The starting design is a 73-residue helical minibinder that lays its first two helices against a Mor transcription activator domain-containing protein from Tistrella. All structures and binding effects here are computed, not measured.

Target: MITEPETTQPGAARIAALIGAEATDLLIGSYGGTRRYIPSAGRLTGGHWLSALIGPEAAARFCDAFGPGHLTLPRHPTTRTDRRRLIGIAAGPAHAVAHRFGVTERWVYACRAAVRAARRARA

Starting design: QSEEEREDMRRFRLLFRAFLRLYRAYRENGDGREETREIGEGLEEMFEDLEGENREEAERKMRIVRRILREVQ

In silico complex, binder last:
Amino acid sequence: MITEPETTQPGAARIAALIGAEATDLLIGSYGGTRRYIPSAGRLTGGHWLSALIGPEAAARFCDAFGPGHLTLPRHPTTRTDRRRLIGIAAGPAHAVAHRFGVTERWVYACRAAVRAARRARA
Amino acid sequence: QSEEEREDMRRFRLLFRAFLRLYRAYRENGDGREETREIGEGLEEMFEDLEGENREEAERKMRIVRRILREVQ
């Protein structure tokens, strides 16, 4: 019986929902695309690099959701193109998207315009 | 300065502060040497794309990054 295939590559949006946009930027901005061992939350120490990187509470939540075991972190969505695309396709009012991604509303509108332009060019 | 350039510099500052936290944790606990090196190398890559006033500010921070990288490499 197959219960869980190799599904240890969560998307950046799921990670951000769990630990917040800033912590996600730090984690996958630094280590995206790499395979990392994630301890269980019970084995996580304050001196662990995850705790230092994103803080003890976010690290504990991350380890609780994804540890113990190896995890392939998603490629950083902030190659400028990937992050701009994610912002530009995100649903909801611009102020909510701006808050979620840690950017300005003006940037959200710019990203949306870029997505529309790219869609027109492909059509 | 474009909004894209402001966003790039925001991310650079954020990662630089994180780099220092990882380095401190490494000094105090001996953990995260590789992770500290990797984020420092990432800062070097980001620095190459910075221009103008952003690059000038980042140059001062990069002297610190390179000094630490010599230690953790």

Binder helix 1 runs from target Arg80 and Trp107, past Leu26, to Ala52 and Leu53. The following loop and helix 2 sit by target Tyr31, Arg36 and Trp49. This design is the first baseline, the best so far against which binder mutations are judged.

Round 1 is Glu35→Arg, in helix 2. The glutamate rests against target Tyr31 and Trp49, hydrogen-bonds with both and forms a salt bridge with Arg36. The change is predicted to be strongly affinity-reducing. No reliable pose emerges, plausibly because a positive charge now faces target Arg36.

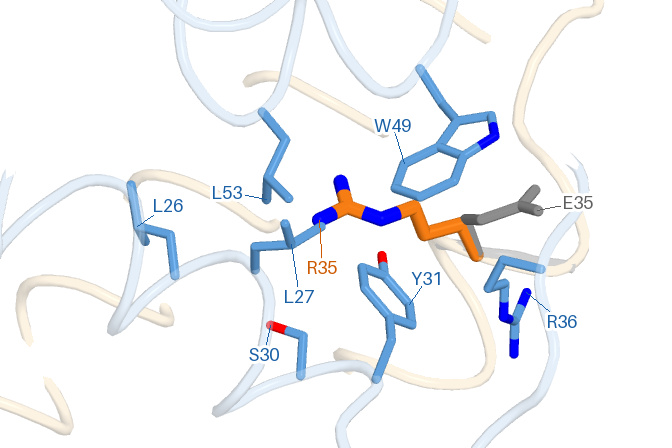
Glu35→Arg overlaid on the baseline pose, with the old side chain gray, the new one orange and target residues, including Tyr31, Arg36 and Trp49, blue. These views use one predicted model apiece and draw its polar contacts as dashes; only those that persist from model to model count as bonds in the text.

Round 2, Leu14→Lys, replaces a helix 1 residue lying against target Glu22 and Leu26. Relative to the baseline, it seems to strongly disfavor the modelled complex. The binder has no dependable placement, and lysine may cover target Leu26 less well than leucine.

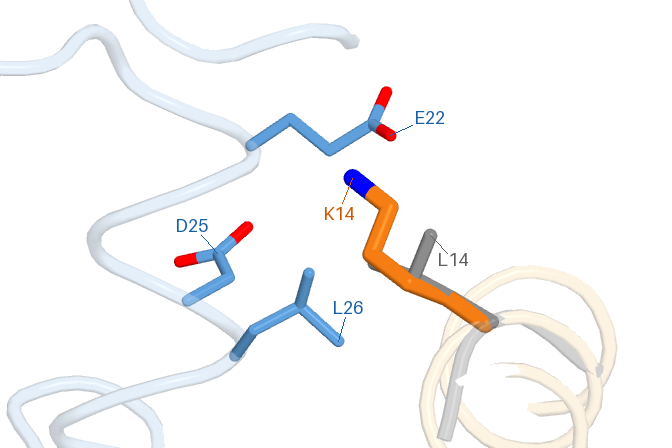
Leu14→Lys overlaid on the baseline pose, beside target Glu22, Asp25 and Leu26.

Round 3 is Ile39→Leu, where helix 2 meets target Ser30. The predicted interaction benefits, and the variant becomes the baseline. Leucine touches the same serine, so the contacts do not explain the gain.

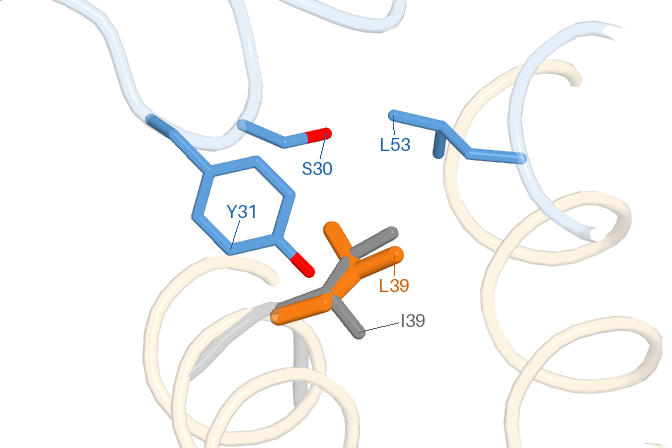
Ile39→Leu with target Ser30, Tyr31 and Leu53.

Round 4 is Asp31→Gln/Gly32→Phe/Glu35→Asp. In this baseline, loop residues Asp31 and Gly32 only graze the region around target Trp49, while binder Glu35 holds target Tyr31, Arg36 and Trp49. Computed affinity falls sharply, and the pose is unresolved. Aspartate may reach too short or phenylalanine crowd the loop, but the effects cannot be separated.

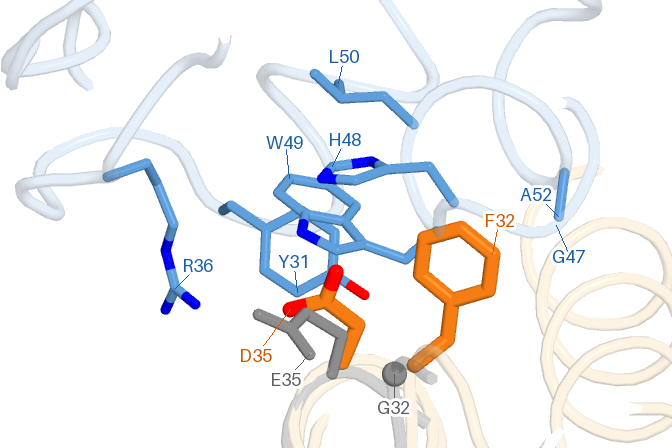
Glu35→Asp and Gly32→Phe overlaid on the baseline pose, near target Tyr31, Arg36 and Trp49.

Round 5, Glu38→Met, replaces a helix 2 residue salt-bridged to target Arg36. It is predicted to strongly favor complex formation and is carried forward. Methionine lies against target Tyr31 and Thr34. Binder Glu34 now pairs with target Arg36 and binder Asp31 meets target His48, though Leu39 leaves target Ser30. The design probably gains nonpolar contact while a neighbor takes over the charge pairing.

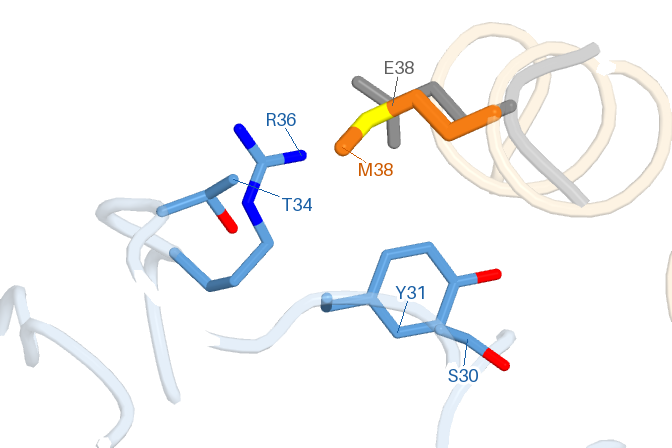
Glu38→Met with target Tyr31, Thr34 and Arg36.

Round 6 is Asp8→Met, at a helix 1 residue that touches and salt-bridges target Arg80. The modelled interaction is essentially unaffected, and the baseline stays. Methionine finds no steady partner, the pose shifts, and binder Glu4 also loses its bridge to target Arg80. These charge pairs appear dispensable.

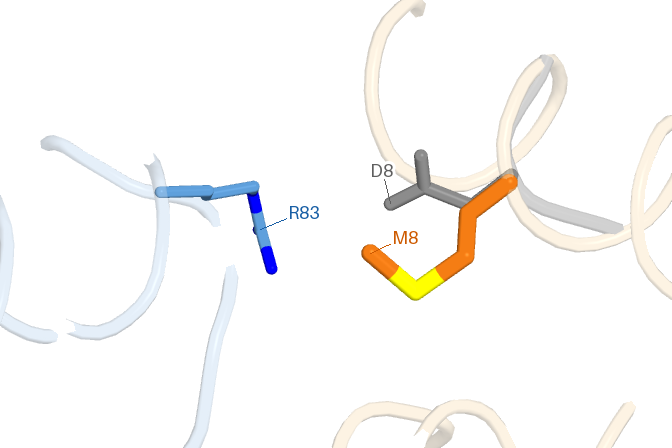
Asp8→Met near target Arg83, with the old binder overlaid on the new pose.

Round 7 is Glu7→Asp/Arg10→Tyr/Glu35→Phe. In helix 1, Glu7 contacts target Val103 and Arg10 brushes target Gly102; Glu35 sits among target Tyr31, Arg36 and Trp49. The combination is expected to reduce affinity greatly. It yields no credible pose, perhaps partly because phenylalanine cannot pair with target Arg36.

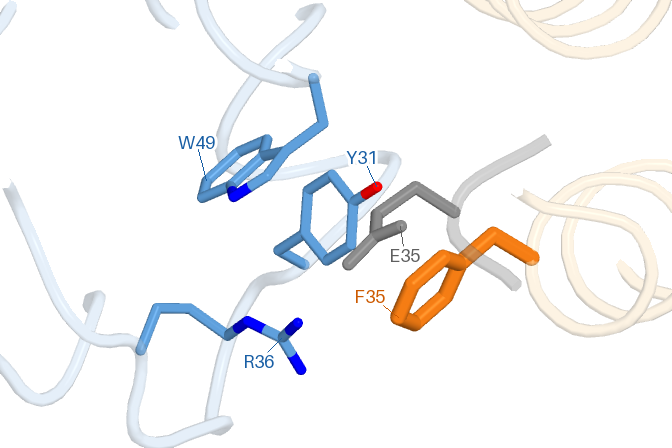
Glu35→Phe with target Tyr31, Arg36 and Trp49.

Round 8 is Glu3→Asp/Asp31→Leu/Met38→Val. Glu3, in helix 1, touches target Trp107; Asp31 meets target His48 and hydrogen-bonds to the Trp49 backbone; Met38 covers target Tyr31 and Thr34. The set seems to heavily disfavor the computed complex. Asp3 has no steady contact, Leu31 only skims target Thr45 and Gly47, and Val38 keeps target Tyr31 alone. The lost hydrogen bond and shorter side chains may all contribute.

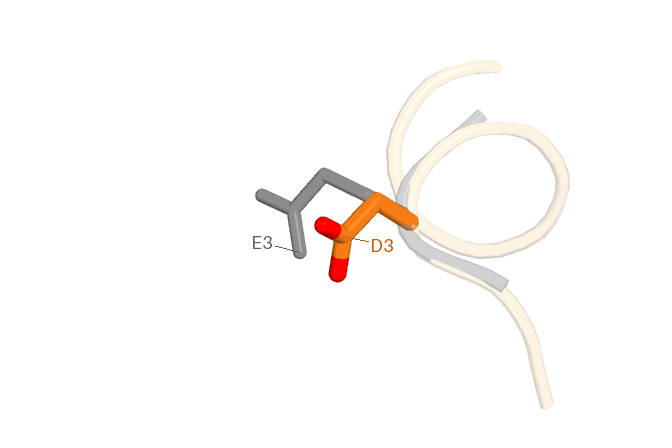
Glu3→Asp, with the old binder overlaid on the new pose and no target residue close enough to draw.

Round 9 is Glu7→Ser/Arg11→Asn/Leu22→Trp, all in helix 1. Glu7 touches target Val103, Arg11 pairs with target Asp25 while close to the like-charged Arg83, and Leu22 nestles against target Ala52 and Leu53. The predicted interaction suffers badly, leaving no trustworthy pose. An oversized tryptophan or the lost salt bridge could be responsible.

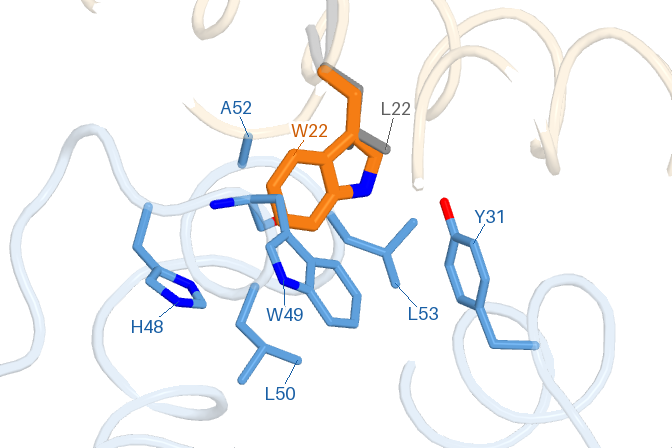
Leu22→Trp overlaid on the baseline pose, near target Trp49, Ala52 and Leu53.

Round 10 is Leu14→Gly/Asp31→Tyr/Glu35→Trp. The old residues contact, respectively, target Glu22 and Leu26; His48 and Trp49; and Tyr31, Arg36 and Trp49. The change is modelled as severely affinity-reducing, and the binder cannot be placed with confidence. Glycine may weaken the helix, and the aromatics probably cannot reproduce the acids' polar contacts.

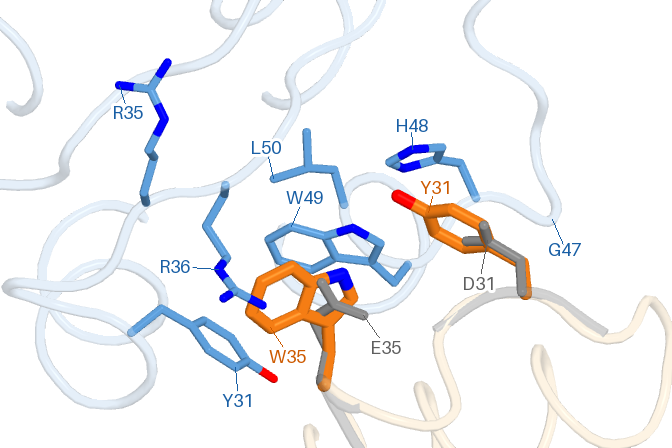
Glu35→Trp and Asp31→Tyr overlaid on the baseline pose, near target Tyr31, Arg36, His48 and Trp49.

Round 11, Gly32→Val, changes the loop residue that grazes target Trp49. It is predicted to strongly disfavor complex formation. Valine does settle against that tryptophan, but the pose shifts. Binder Arg10, Leu15 and Leu39 gain contacts with target Asp25, Gly29 and Ser30, while binder Glu3 and Arg21 lose their packing against target Trp107 and Ala52. The loop may need glycine's small size or flexibility.

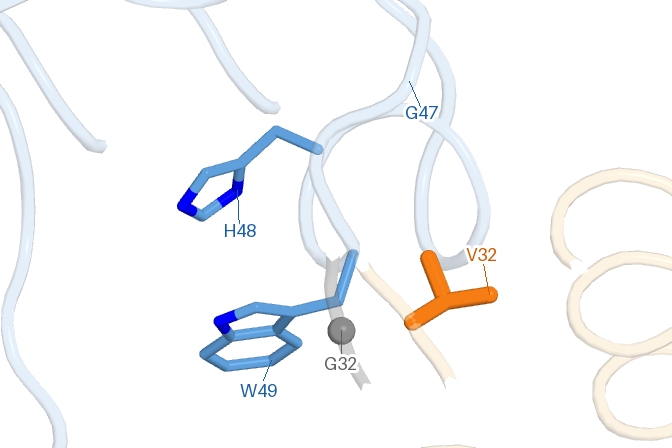
Gly32→Val with target Gly47, His48 and Trp49.

Round 12 is Asp8→Met/Leu14→Arg/Leu15→Phe, along helix 1. Asp8 pairs with target Arg80, Leu14 rests on target Glu22 and Leu26, and Leu15 just reaches target Leu26 and Ser30. The computed interaction benefits, and all three mutations enter the baseline. Arg14 keeps target Glu22 and bridges to Asp25, Phe15 spreads over target Asp25, Leu26 and Gly29, and Met8 brushes target Thr81 and Arg84. Binder Glu3 leaves target Trp107, and binder Glu4 loses its bridge to target Arg84.

Since Met8 was neutral alone, the gain probably lies with the other two, though neither is isolated. Positive charge at position 14 seems insufficient, given round 2. Arginine's reach may matter, or Phe15 may take over covering target Leu26.

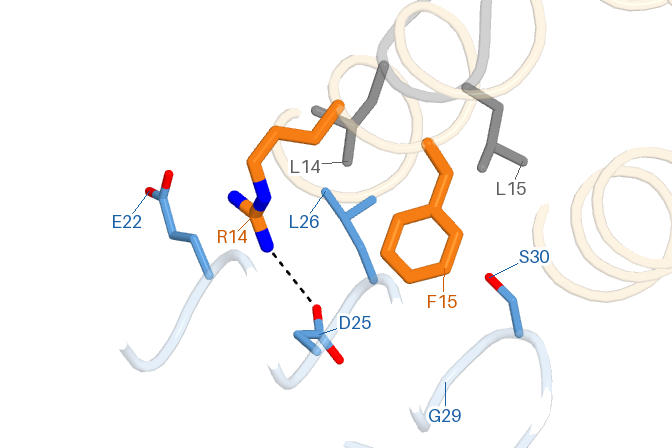
Leu15→Phe and Leu14→Arg with target Glu22, Asp25, Leu26 and Gly29.

Round 13, Glu51→Trp, replaces a loop residue salt-bridged to target Arg84. Predicted affinity drops steeply, with no well-defined pose. Either the added bulk or the lost charge could account for this variant's result.

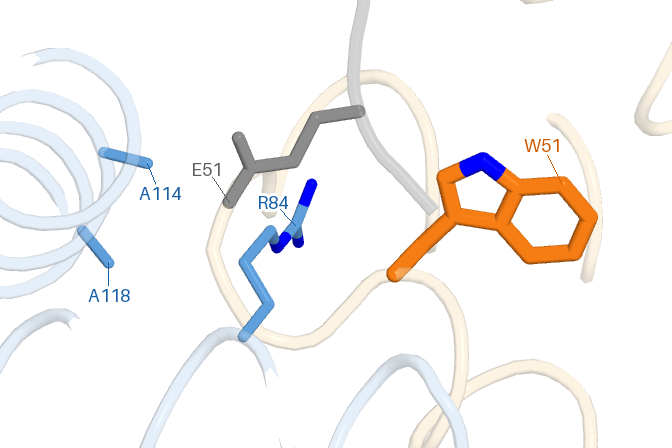
Glu51→Trp overlaid on the baseline pose, near target Arg84, Ala114 and Ala118.

Round 14 is Glu7→Val/Leu22→Glu/Glu35→Asp. Glu7 now pairs with target Arg80, Leu22 contacts target Ala52 and Leu53, and Glu35 holds target Tyr31, Arg36 and Trp49. The combination seems to greatly disfavor the modelled complex, whose arrangement becomes uncertain. Possible causes include a lost salt bridge, a charge on a nonpolar patch and a shortened acid.

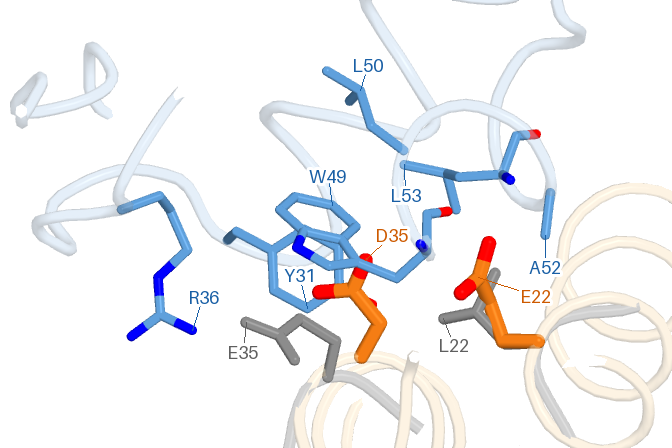
Glu35→Asp and Leu22→Glu overlaid on the baseline pose, near target Tyr31, Arg36, Ala52 and Leu53.

Round 15 is Asp31→Phe, at the loop residue hydrogen-bonded to the target Trp49 backbone. The predicted interaction suffers heavily, and no convincing pose remains. A phenyl ring cannot accept that hydrogen bond and may also crowd the loop.

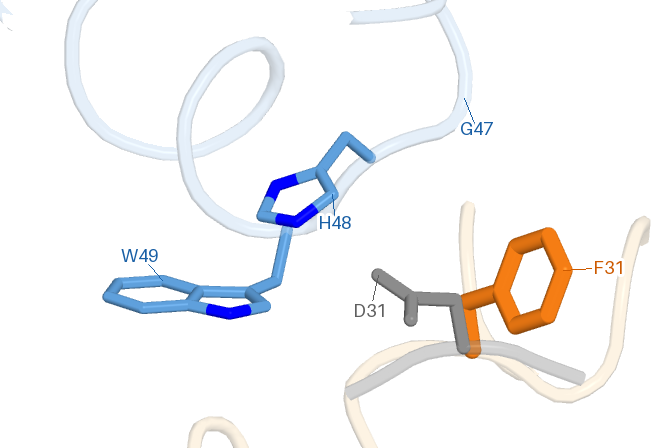
Asp31→Phe overlaid on the baseline pose, beside target Gly47, His48 and Trp49.

Round 16, Glu51→Ser, returns to the partner of target Arg84. The change is computed to be about affinity-neutral and is not kept. Serine makes no lasting contact, suggesting that the bridge is expendable and that tryptophan's bulk was the problem in round 13.

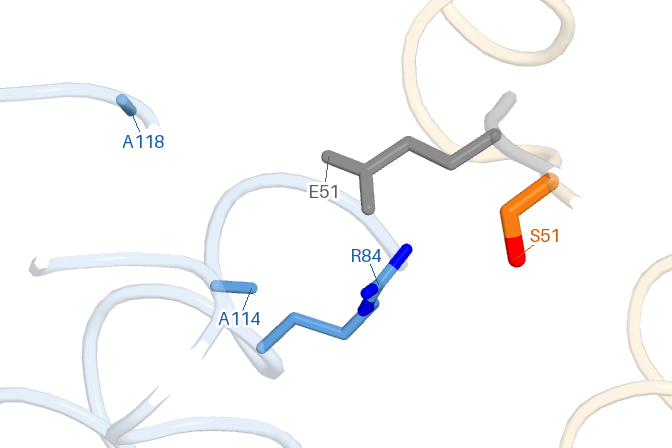
Glu51→Ser with target Arg84, Ala114 and Ala118.

The best design overall is the round 12 variant, Asp8→Met/Leu14→Arg/Leu15→Phe/Glu38→Met/Ile39→Leu relative to the start. It is predicted to bind far better than the starting design, through a confidently modelled interface.

Final design: QSEEEREMMRRFRRFFRAFLRLYRAYRENGDGREETRMLGEGLEEMFEDLEGENREEAERKMRIVRRILREVQ

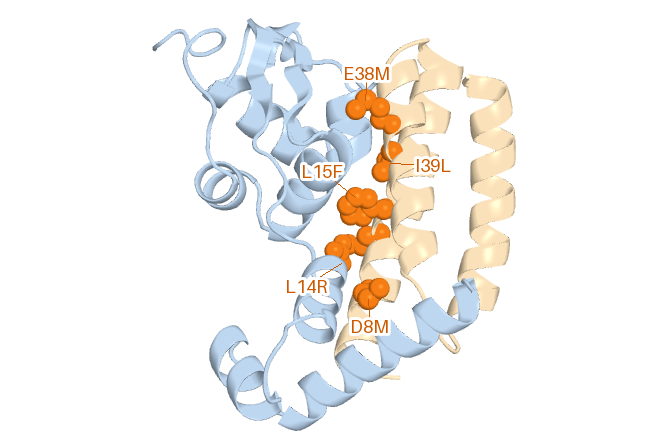
The final complex, with the target pale blue, the binder pale orange and side chains that differ from the start as orange spheres.

The predictions favor a binder that keeps Glu35 against target Tyr31, Arg36 and Trp49, with Asp31 bonding to the target backbone and glycine at position 32. Helix 2 does best with methionine at 38 over target Tyr31 and leucine at 39. On helix 1, the favored arrangement has arginines at 11 and 14 facing target Asp25, phenylalanine at 15 over target Leu26 and Gly29, and leucine at 22 against target Ala52 and Leu53, although this evidence comes from combined mutations. The acids at binder positions 8 and 51 appear optional. The predictions argue against replacing Glu35, placing lysine alone at 14, or adding bulky nonpolar side chains at loop positions 31, 32 and 51.